# Side-chain swaps in a nanobody modelled against acyl carrier protein

The target is an acyl carrier protein from Alphaproteobacteria, a member of the family that carries growing acyl chains during biosynthesis. The site is a mostly helical surface with nonpolar and charged side chains, bordered by loops.

Target sequence: MSSAVDNDLAEIVGLILGREIAPGADLVREDTPGWDSLKNLEIIFAVESAFAVSFTPDEMAAIRSLADIRAKLSPPDAS

Starting nanobody (VHH): EVQLVESGGGLVQAGGSLRLSCAASGSGFSTSDVGWYRQAPGKQRVVVASIDSDGSTGYSNSVKGRFTISRDNAKNTVYLQMNSLKPEDTAVYYCWLLTASGSMYWGQGTQVTVSS

Structure prediction before any mutation:
């Protein structure tokens, strides 16, 4: 089941990479042609704008897939 | 650990030129992807240019034909030559570095102001 986050993330990444991405699908940078350093930063900055979040350099370095981006957007339960 | 120090910013009239430099300390520069991004007050961060370890360059559409990125691996330095500057280029410019191991760094930024 896709969420609003999955829909928005797929749209952002699809626009930047120039391909259609299914909401909730995972893409791994190492397996994704065209996801170079420029595209990676474009994706991260677009996510920051779209979701009103900020990534530190350490957080950006940990991002290697869409799943990693989703994890930042869905912080762990703080209970 | 890598530290990045930007320099070369300043005030320039529209149509002018500036050259930014970014010196990297630490190891691994020659195998790293490096580049520049900028942020104007109240606006999102915007990628400007990249140059990867094999010398391949990328530019945002807003700067293509006006800006040139280059690197000098012997000096651990990346440069951004900015020509035909416009007021919308006004921002703090940050260099960034992505190591081969996947670590990401950026510096404190250098202010570029383009007056009309």
């Amino acid at each position: 089941m896709s969420s609003a986050v999955d829909n928005d993330l797929a749209e952002i990444v699809g626009l930047i990479l120039g391909r259609e991405i299914a909401p909730g699908a995972d893409l791994v940078r190492e397996d994704t042609p065209g996801w170079d350093s420029l595209k990676n930063l474009e994706i991260i900055f677009a996510v920051e704008s779209a979701f009103a979040v900020s990534f530190t350099p350490d957080e950006m370095a940990a991002i290697r897939s869409l799943a990693d981006i989703r994890a930042k957007l869905s912080p762990p339960d703080a209970s | 650990e890598v530290q990045l120090v930007e320099s070369g910013g300043g005030l320039v009239q529209a149509g002018g030129s500036l050259r930014l430099s970014c010196a990297a300390s630490g190891s691994g520069f020659s195998t790293s992807d490096v580049g520049w991004y900028r942020q104007a007050p109240g606006k999102q961060r915007v990628v400007v240019a990249s140059i990867d370890s094999d010398g391949s360059t990328g530019y945002s559409n807003s700067v293509k034909g006006r800006f040139t990125i280059s690197r000098d691996n012997a000096k651990n330095t990346v440069y951004l030559q900015m020509n035909s500057l416009k007021p919308e280029d006004t921002a703090v410019y940050y260099c960034w570095l992505l190591t081969a191991s996947g670590s990401m760094y950026w510096g404190q930024g250098t202010q570029v102001t383009v007056s009309s």

All structures and binding outcomes here are computed, and none comes from an assay. Numbering runs sequentially along each chain and follows no antibody scheme. Each round modifies the parent, meaning the best design so far.

At the start, the binder's framework meets the target helix running from S37 to S49. Binder V47 rests on target L38, L41, E42 and F45, while binder Y37 and R45 also lie against F45. The binder's CDR3 reaches toward target P57, M60 and A61.

## 1. G102->I

Binder G102, in CDR3, only grazes target A61. The G102->I variant is predicted to bind about as well as the parent and is not kept. Isoleucine does pack against A61, but this added nonpolar contact appears insufficient by itself.

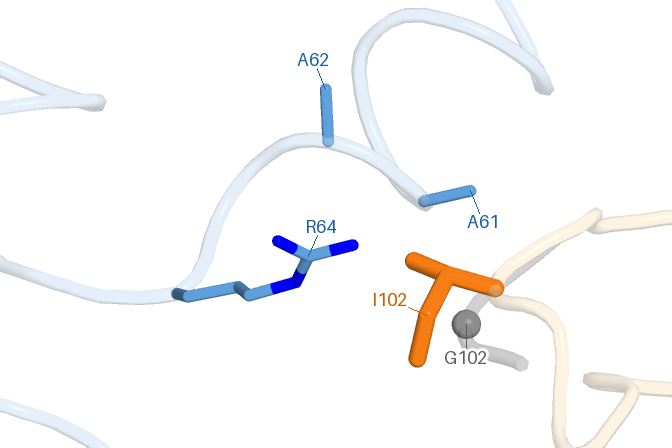
G102->I near target A61, A62 and R64, with the old side chain gray, the new one orange and target residues blue. Each close-up shows one of several predicted models, with close polar atoms joined by dashes; the text counts only contacts that most of the models share.

## 2. L98->K

Binder L98, also in CDR3, makes marginal contact with target R29 and S37. For L98->K, the prediction is essentially unchanged binding, so leucine stays. Lysine brings a positive charge close to that of R29. The lack of a clear penalty suggests that its flexible side chain has room here.

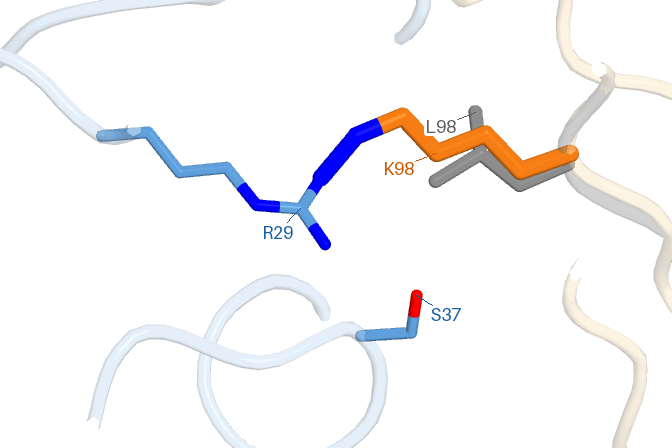
L98->K with target R29 and S37.

## 3. S50->G

Binder S50, in CDR2, packs against target L38. With S50->G, predicted binding is about the same, and the parent stands. Glycine almost loses touch with L38. Elsewhere, binder L98 gains contact with target S37 and binder M104 leaves target P57. The serine contact probably contributes little.

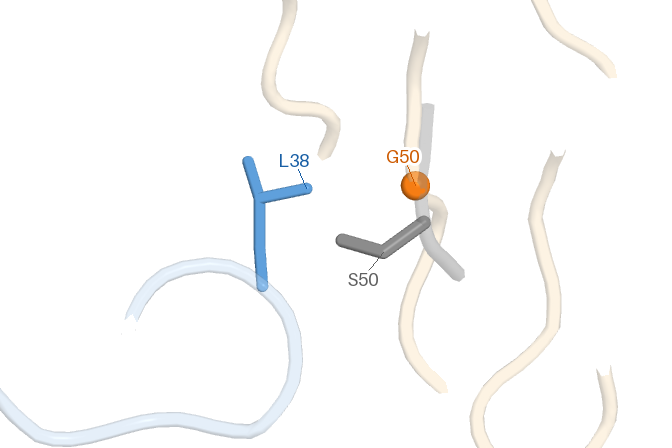
S50->G beside target L38.

## 4. G102->P

This swap again replaces the CDR3 glycine that skims target A61. The G102->P variant is predicted to bind better and becomes the parent. Proline packs on A61, and binder L98 now does too. Since isoleucine also reached A61 without benefit, the gain may come from proline's ring restricting the backbone and holding the loop in a suitable shape.

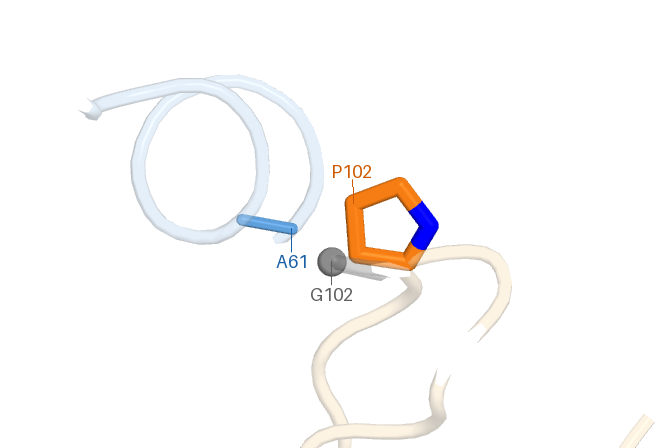
G102->P beside target A61.

## 5. W96->L + P102->G + M104->W

All three positions lie in the binder's CDR3: W96 contacts target S37 and L41, P102 contacts A61, and M104 contacts L41 and P57. For this combination, the prediction is far weaker binding, and it is discarded. The model finds no reliable placement for the binder, so new contacts cannot be assigned. Shrinking one side chain on L41, enlarging another and loosening the loop could each contribute.

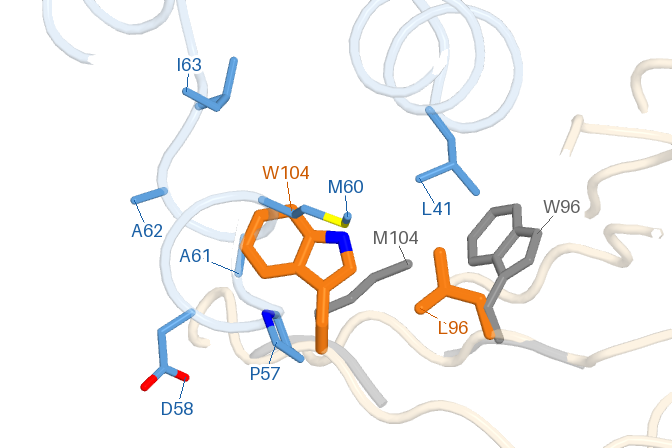
M104->W and W96->L laid onto the parent's pose, with target L41, P57, M60 and A61 among the residues drawn.

## 6. S50->Y + D52->H + M104->S

In CDR2, binder S50 lies against target L38, and D52 brushes target D36 and S37. Binder M104 covers target L41 and P57. With these swaps, predicted binding suffers heavily, and the parent is retained. The bound arrangement is too uncertain to interpret. Tyrosine may crowd L38, or serine may leave a nonpolar patch uncovered, but the effects cannot be separated.

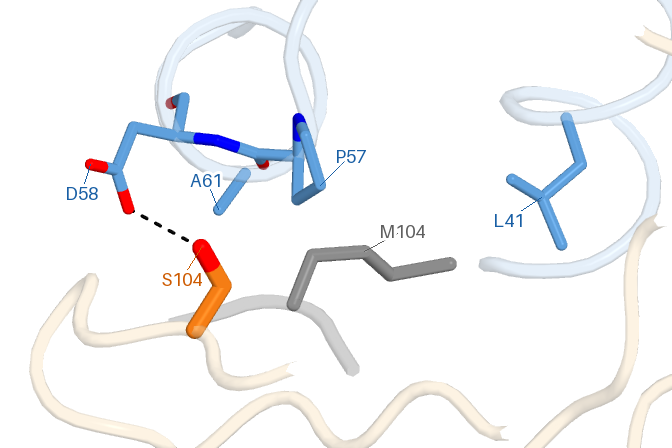
M104->S with target L41, P57, D58 and A61.

## 7. D33->L + W96->S + P102->L

Binder D33, in CDR1, hydrogen-bonds to target S37. Binder W96 sits against target S37 and L41, and P102 against A61. The triple variant is predicted to bind far worse and is dropped. No dependable pose emerges here either. Leucine cannot make the aspartate's hydrogen bond, serine offers little of tryptophan's surface, and the proline constraint is gone, so several causes are plausible.

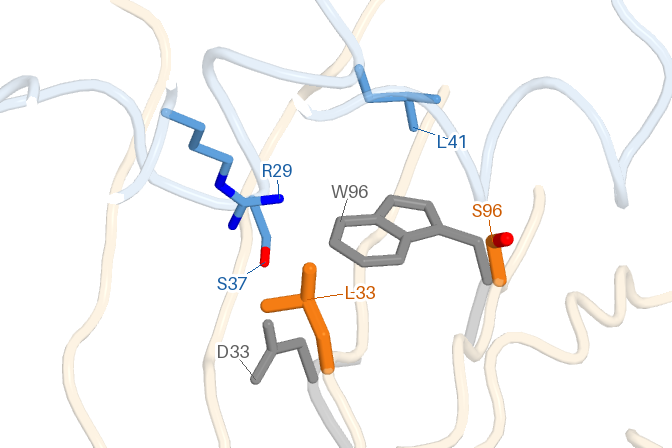
D33->L and W96->S laid onto the parent's pose, with target R29, S37 and L41.

## 8. G58->D

Binder G58, in CDR2, scarcely reaches target L38. For G58->D, the prediction is stronger binding, and the swap joins P102 in the parent. Aspartate forms a salt bridge with target K39 and packs against target D36 and L38. Although D36 is also negative, the new charge pair and packing apparently outweigh the repulsion.

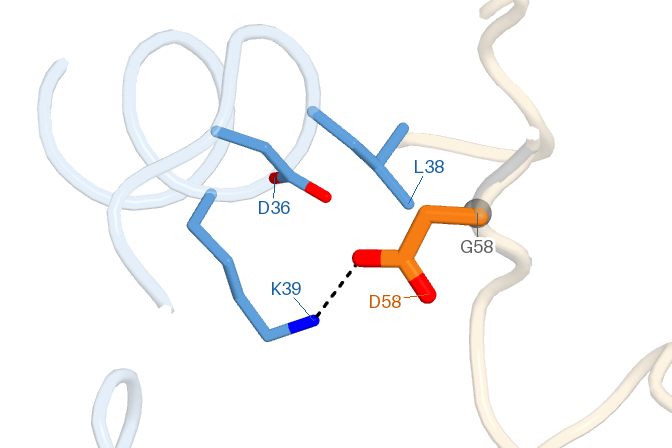
G58->D with target D36, L38 and K39.

## 9. Y59->M + W96->I + P102->Y

Binder Y59, in CDR2, lightly touches target L38. Binder W96 rests on target S37 and L41, and P102 on A61. With this set, predicted binding falls sharply, and none of the swaps is kept.

M59 has no consistent partner, I96 keeps L41 but loses S37, and Y102 packs on target R64 instead of A61. Binder M104 gains target M60, but binder Q44 loses its hydrogen bond to target S49, and binder D58 and L98 lose their packing on target D36 and A61, respectively. Such scattered changes suggest a shift across the interface.

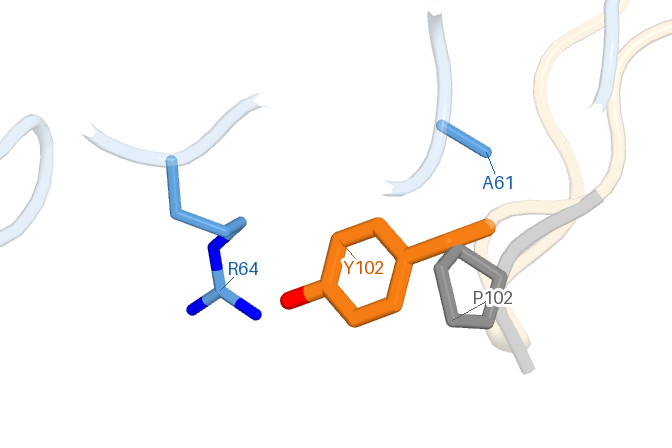
P102->Y with target A61 and R64.

## 10. P102->G + S103->D + M104->Y

Along CDR3, binder P102 packs on target A61, S103 grazes it, and M104 spans L41, P57 and A61. This variant is predicted to bind worse, so the parent is unchanged.

G102 and D103 hardly engage the target. Y104 hydrogen-bonds to target N40 and packs on L41 and M60. Binder W96 and W106 gain target L38 and L41, respectively, while binder D58 and L98 again lose their packing on D36 and A61. Undoing the proline swap of round 4 is a likely contributor, which leaves the tyrosine's own effect unknown.

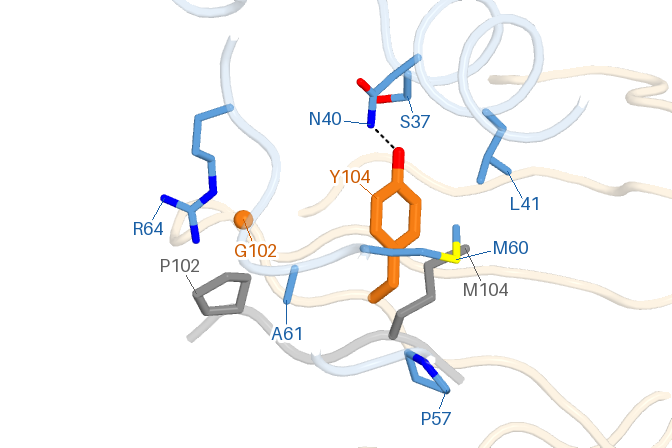
M104->Y and P102->G with target residues including N40, L41, P57, M60, A61 and R64.

## 11. S103->Y

Binder S103 has only glancing contact with target A61. For S103->Y, the prediction is weaker binding, and serine is retained. Tyrosine engages A61 no more than serine does, so the contacts do not explain the loss.

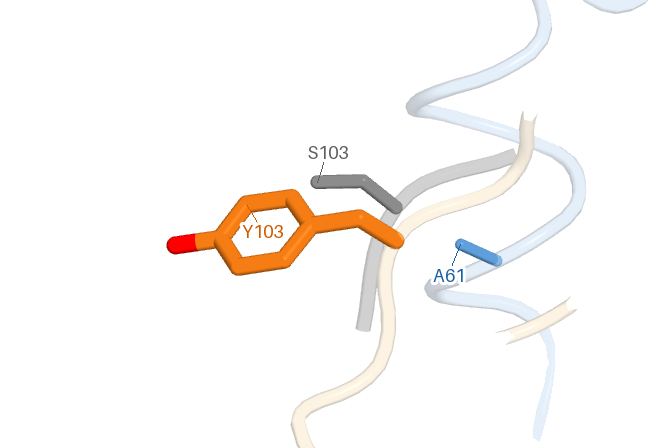
S103->Y near target A61.

## 12. S50->R

Binder S50 sits against target L38. With S50->R, predicted binding suffers, and the swap is not adopted. Arginine forms a salt bridge with target D36 and packs on S37 and L38. However, binder D58 loses both its bridge to target K39 and its packing on D36. The long side chain seems to gain one charge pair at the cost of a more useful one.

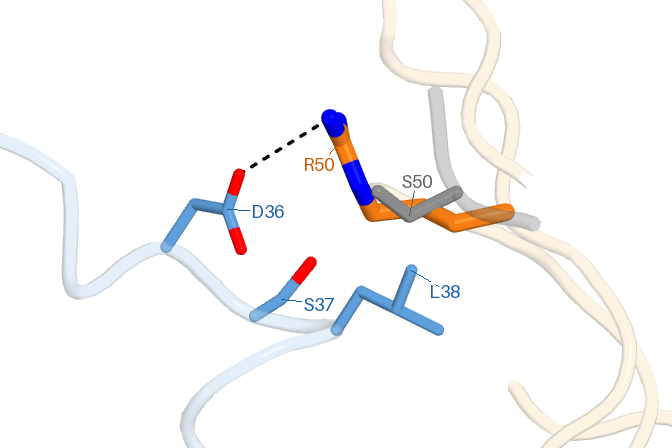
S50->R with target D36, S37 and L38.

## 13. Y59->N + W96->Y + S103->T

Binder Y59 and S103 skim target L38 and A61, respectively, while W96 packs on S37 and L41. The combined variant is predicted to bind far worse and is set aside.

N59 and T103 remain peripheral, and Y96 holds L41 but not S37. Binder M104 gains target M60, and binder D58 stops packing on target D36. Every variant lacking W96 has fared much worse, suggesting that even tyrosine cannot replace its broad ring, although other swaps always accompany the change.

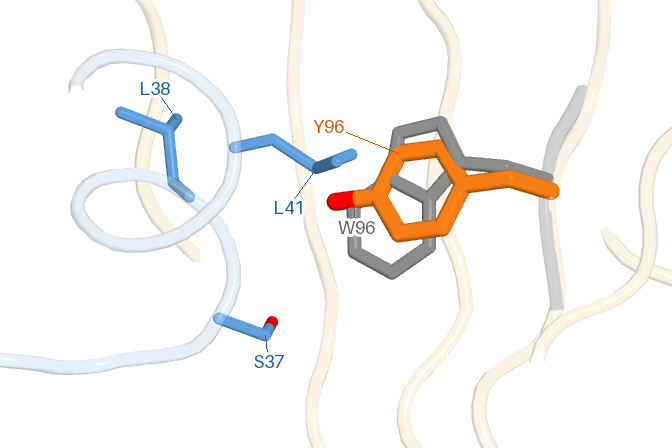
W96->Y with target S37, L38 and L41.

## 14. D52->E + S103->A + M104->F

In the current parent, binder D52 has no stable target contact, S103 brushes target A61, and M104 lies on L41, P57 and A61. For this trio, the prediction is stronger binding, and all three swaps enter the parent.

The longer E52 hydrogen-bonds to the backbone of target S37, despite approaching the negative D36. A103 stays marginal. F104 packs on L41, M60 and A61, exchanging P57 for M60. The hydrogen bond and the aromatic ring's fit on a nonpolar patch are both plausible contributors, but neither is tested alone.

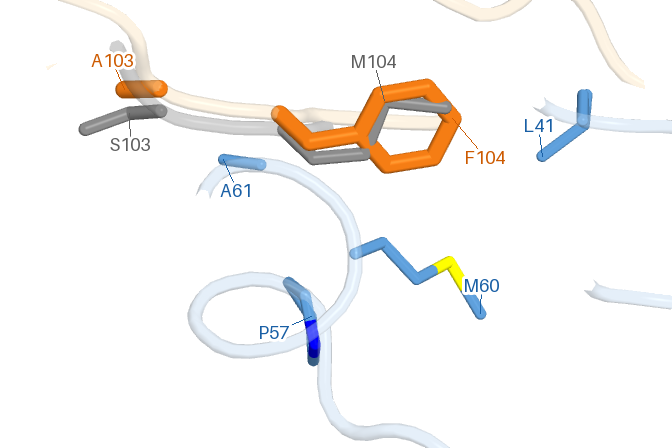
M104->F and S103->A with target L41, P57, M60 and A61.

## 15. L98->F

Binder L98 now rests on target A61. With L98->F, predicted binding is roughly unaffected, and leucine remains. Phenylalanine packs on target L41 instead, while binder W106 loses target M60. The changes may offset each other, and together with round 2 they suggest a tolerant position.

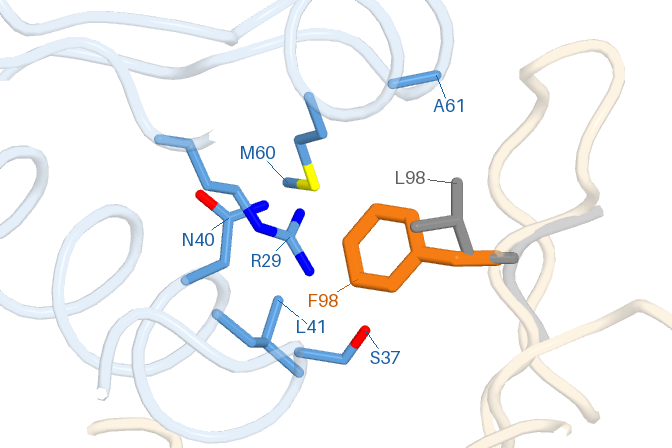
L98->F with target R29, S37, N40, L41, M60 and A61.

## 16. P102->R

Binder P102 packs against target A61. The P102->R variant is predicted to bind worse, and proline is kept. Arginine places its positive charge near target R29 and R64, and binder F104 loses contact with A61. Repulsion and a less constrained loop probably both play a part.

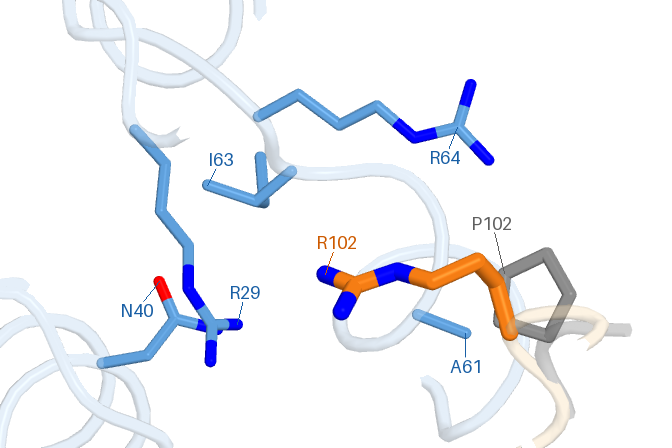
P102->R with target R29, N40, A61, I63 and R64.

## The best design and what the target favors

The best design is the round 14 variant, carrying D52->E + G58->D + G102->P + S103->A + M104->F. It is predicted to bind far better than the starting nanobody, with moderate confidence in the modelled interface.

Final sequence: EVQLVESGGGLVQAGGSLRLSCAASGSGFSTSDVGWYRQAPGKQRVVVASIESDGSTDYSNSVKGRFTISRDNAKNTVYLQMNSLKPEDTAVYYCWLLTASPAFYWGQGTQVTVSS

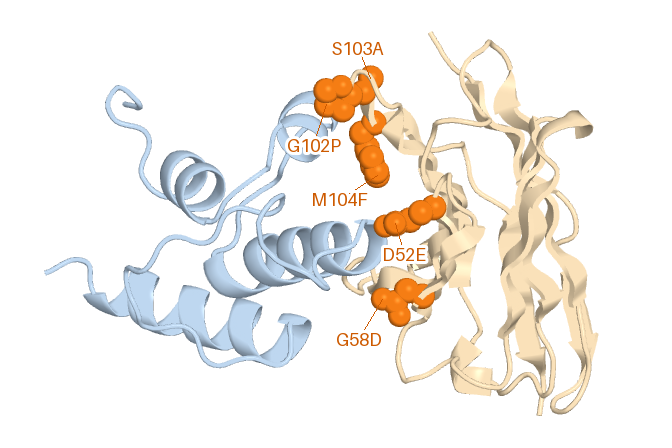
The final complex, with the target pale blue, the binder pale orange and side chains that differ from the start as orange spheres.

The predictions favor nonpolar cover over target L38, L41, F45, P57, M60 and A61. Binder Y37, V47 and W106 supply part of it, although these framework positions are never varied. In CDR3, the favored arrangement is tryptophan at 96, proline at 102 and a sizeable nonpolar residue such as phenylalanine at 104. Only the proline is supported by single swaps.

Around this core, the predictions favor an acidic residue at binder position 58 to pair with target K39. The best design also hydrogen-bonds to target S37 through binder D33 and E52, and to target S49 through binder Q44, while binder R45 forms a salt bridge with target E48.

Small side chains suit binder positions 50 and 103, whereas 98 accepts leucine, lysine or phenylalanine. The predictions argue against arginine at 102 near the target's R29 and R64, against replacing W96, and against new contacts that displace the salt bridge to K39.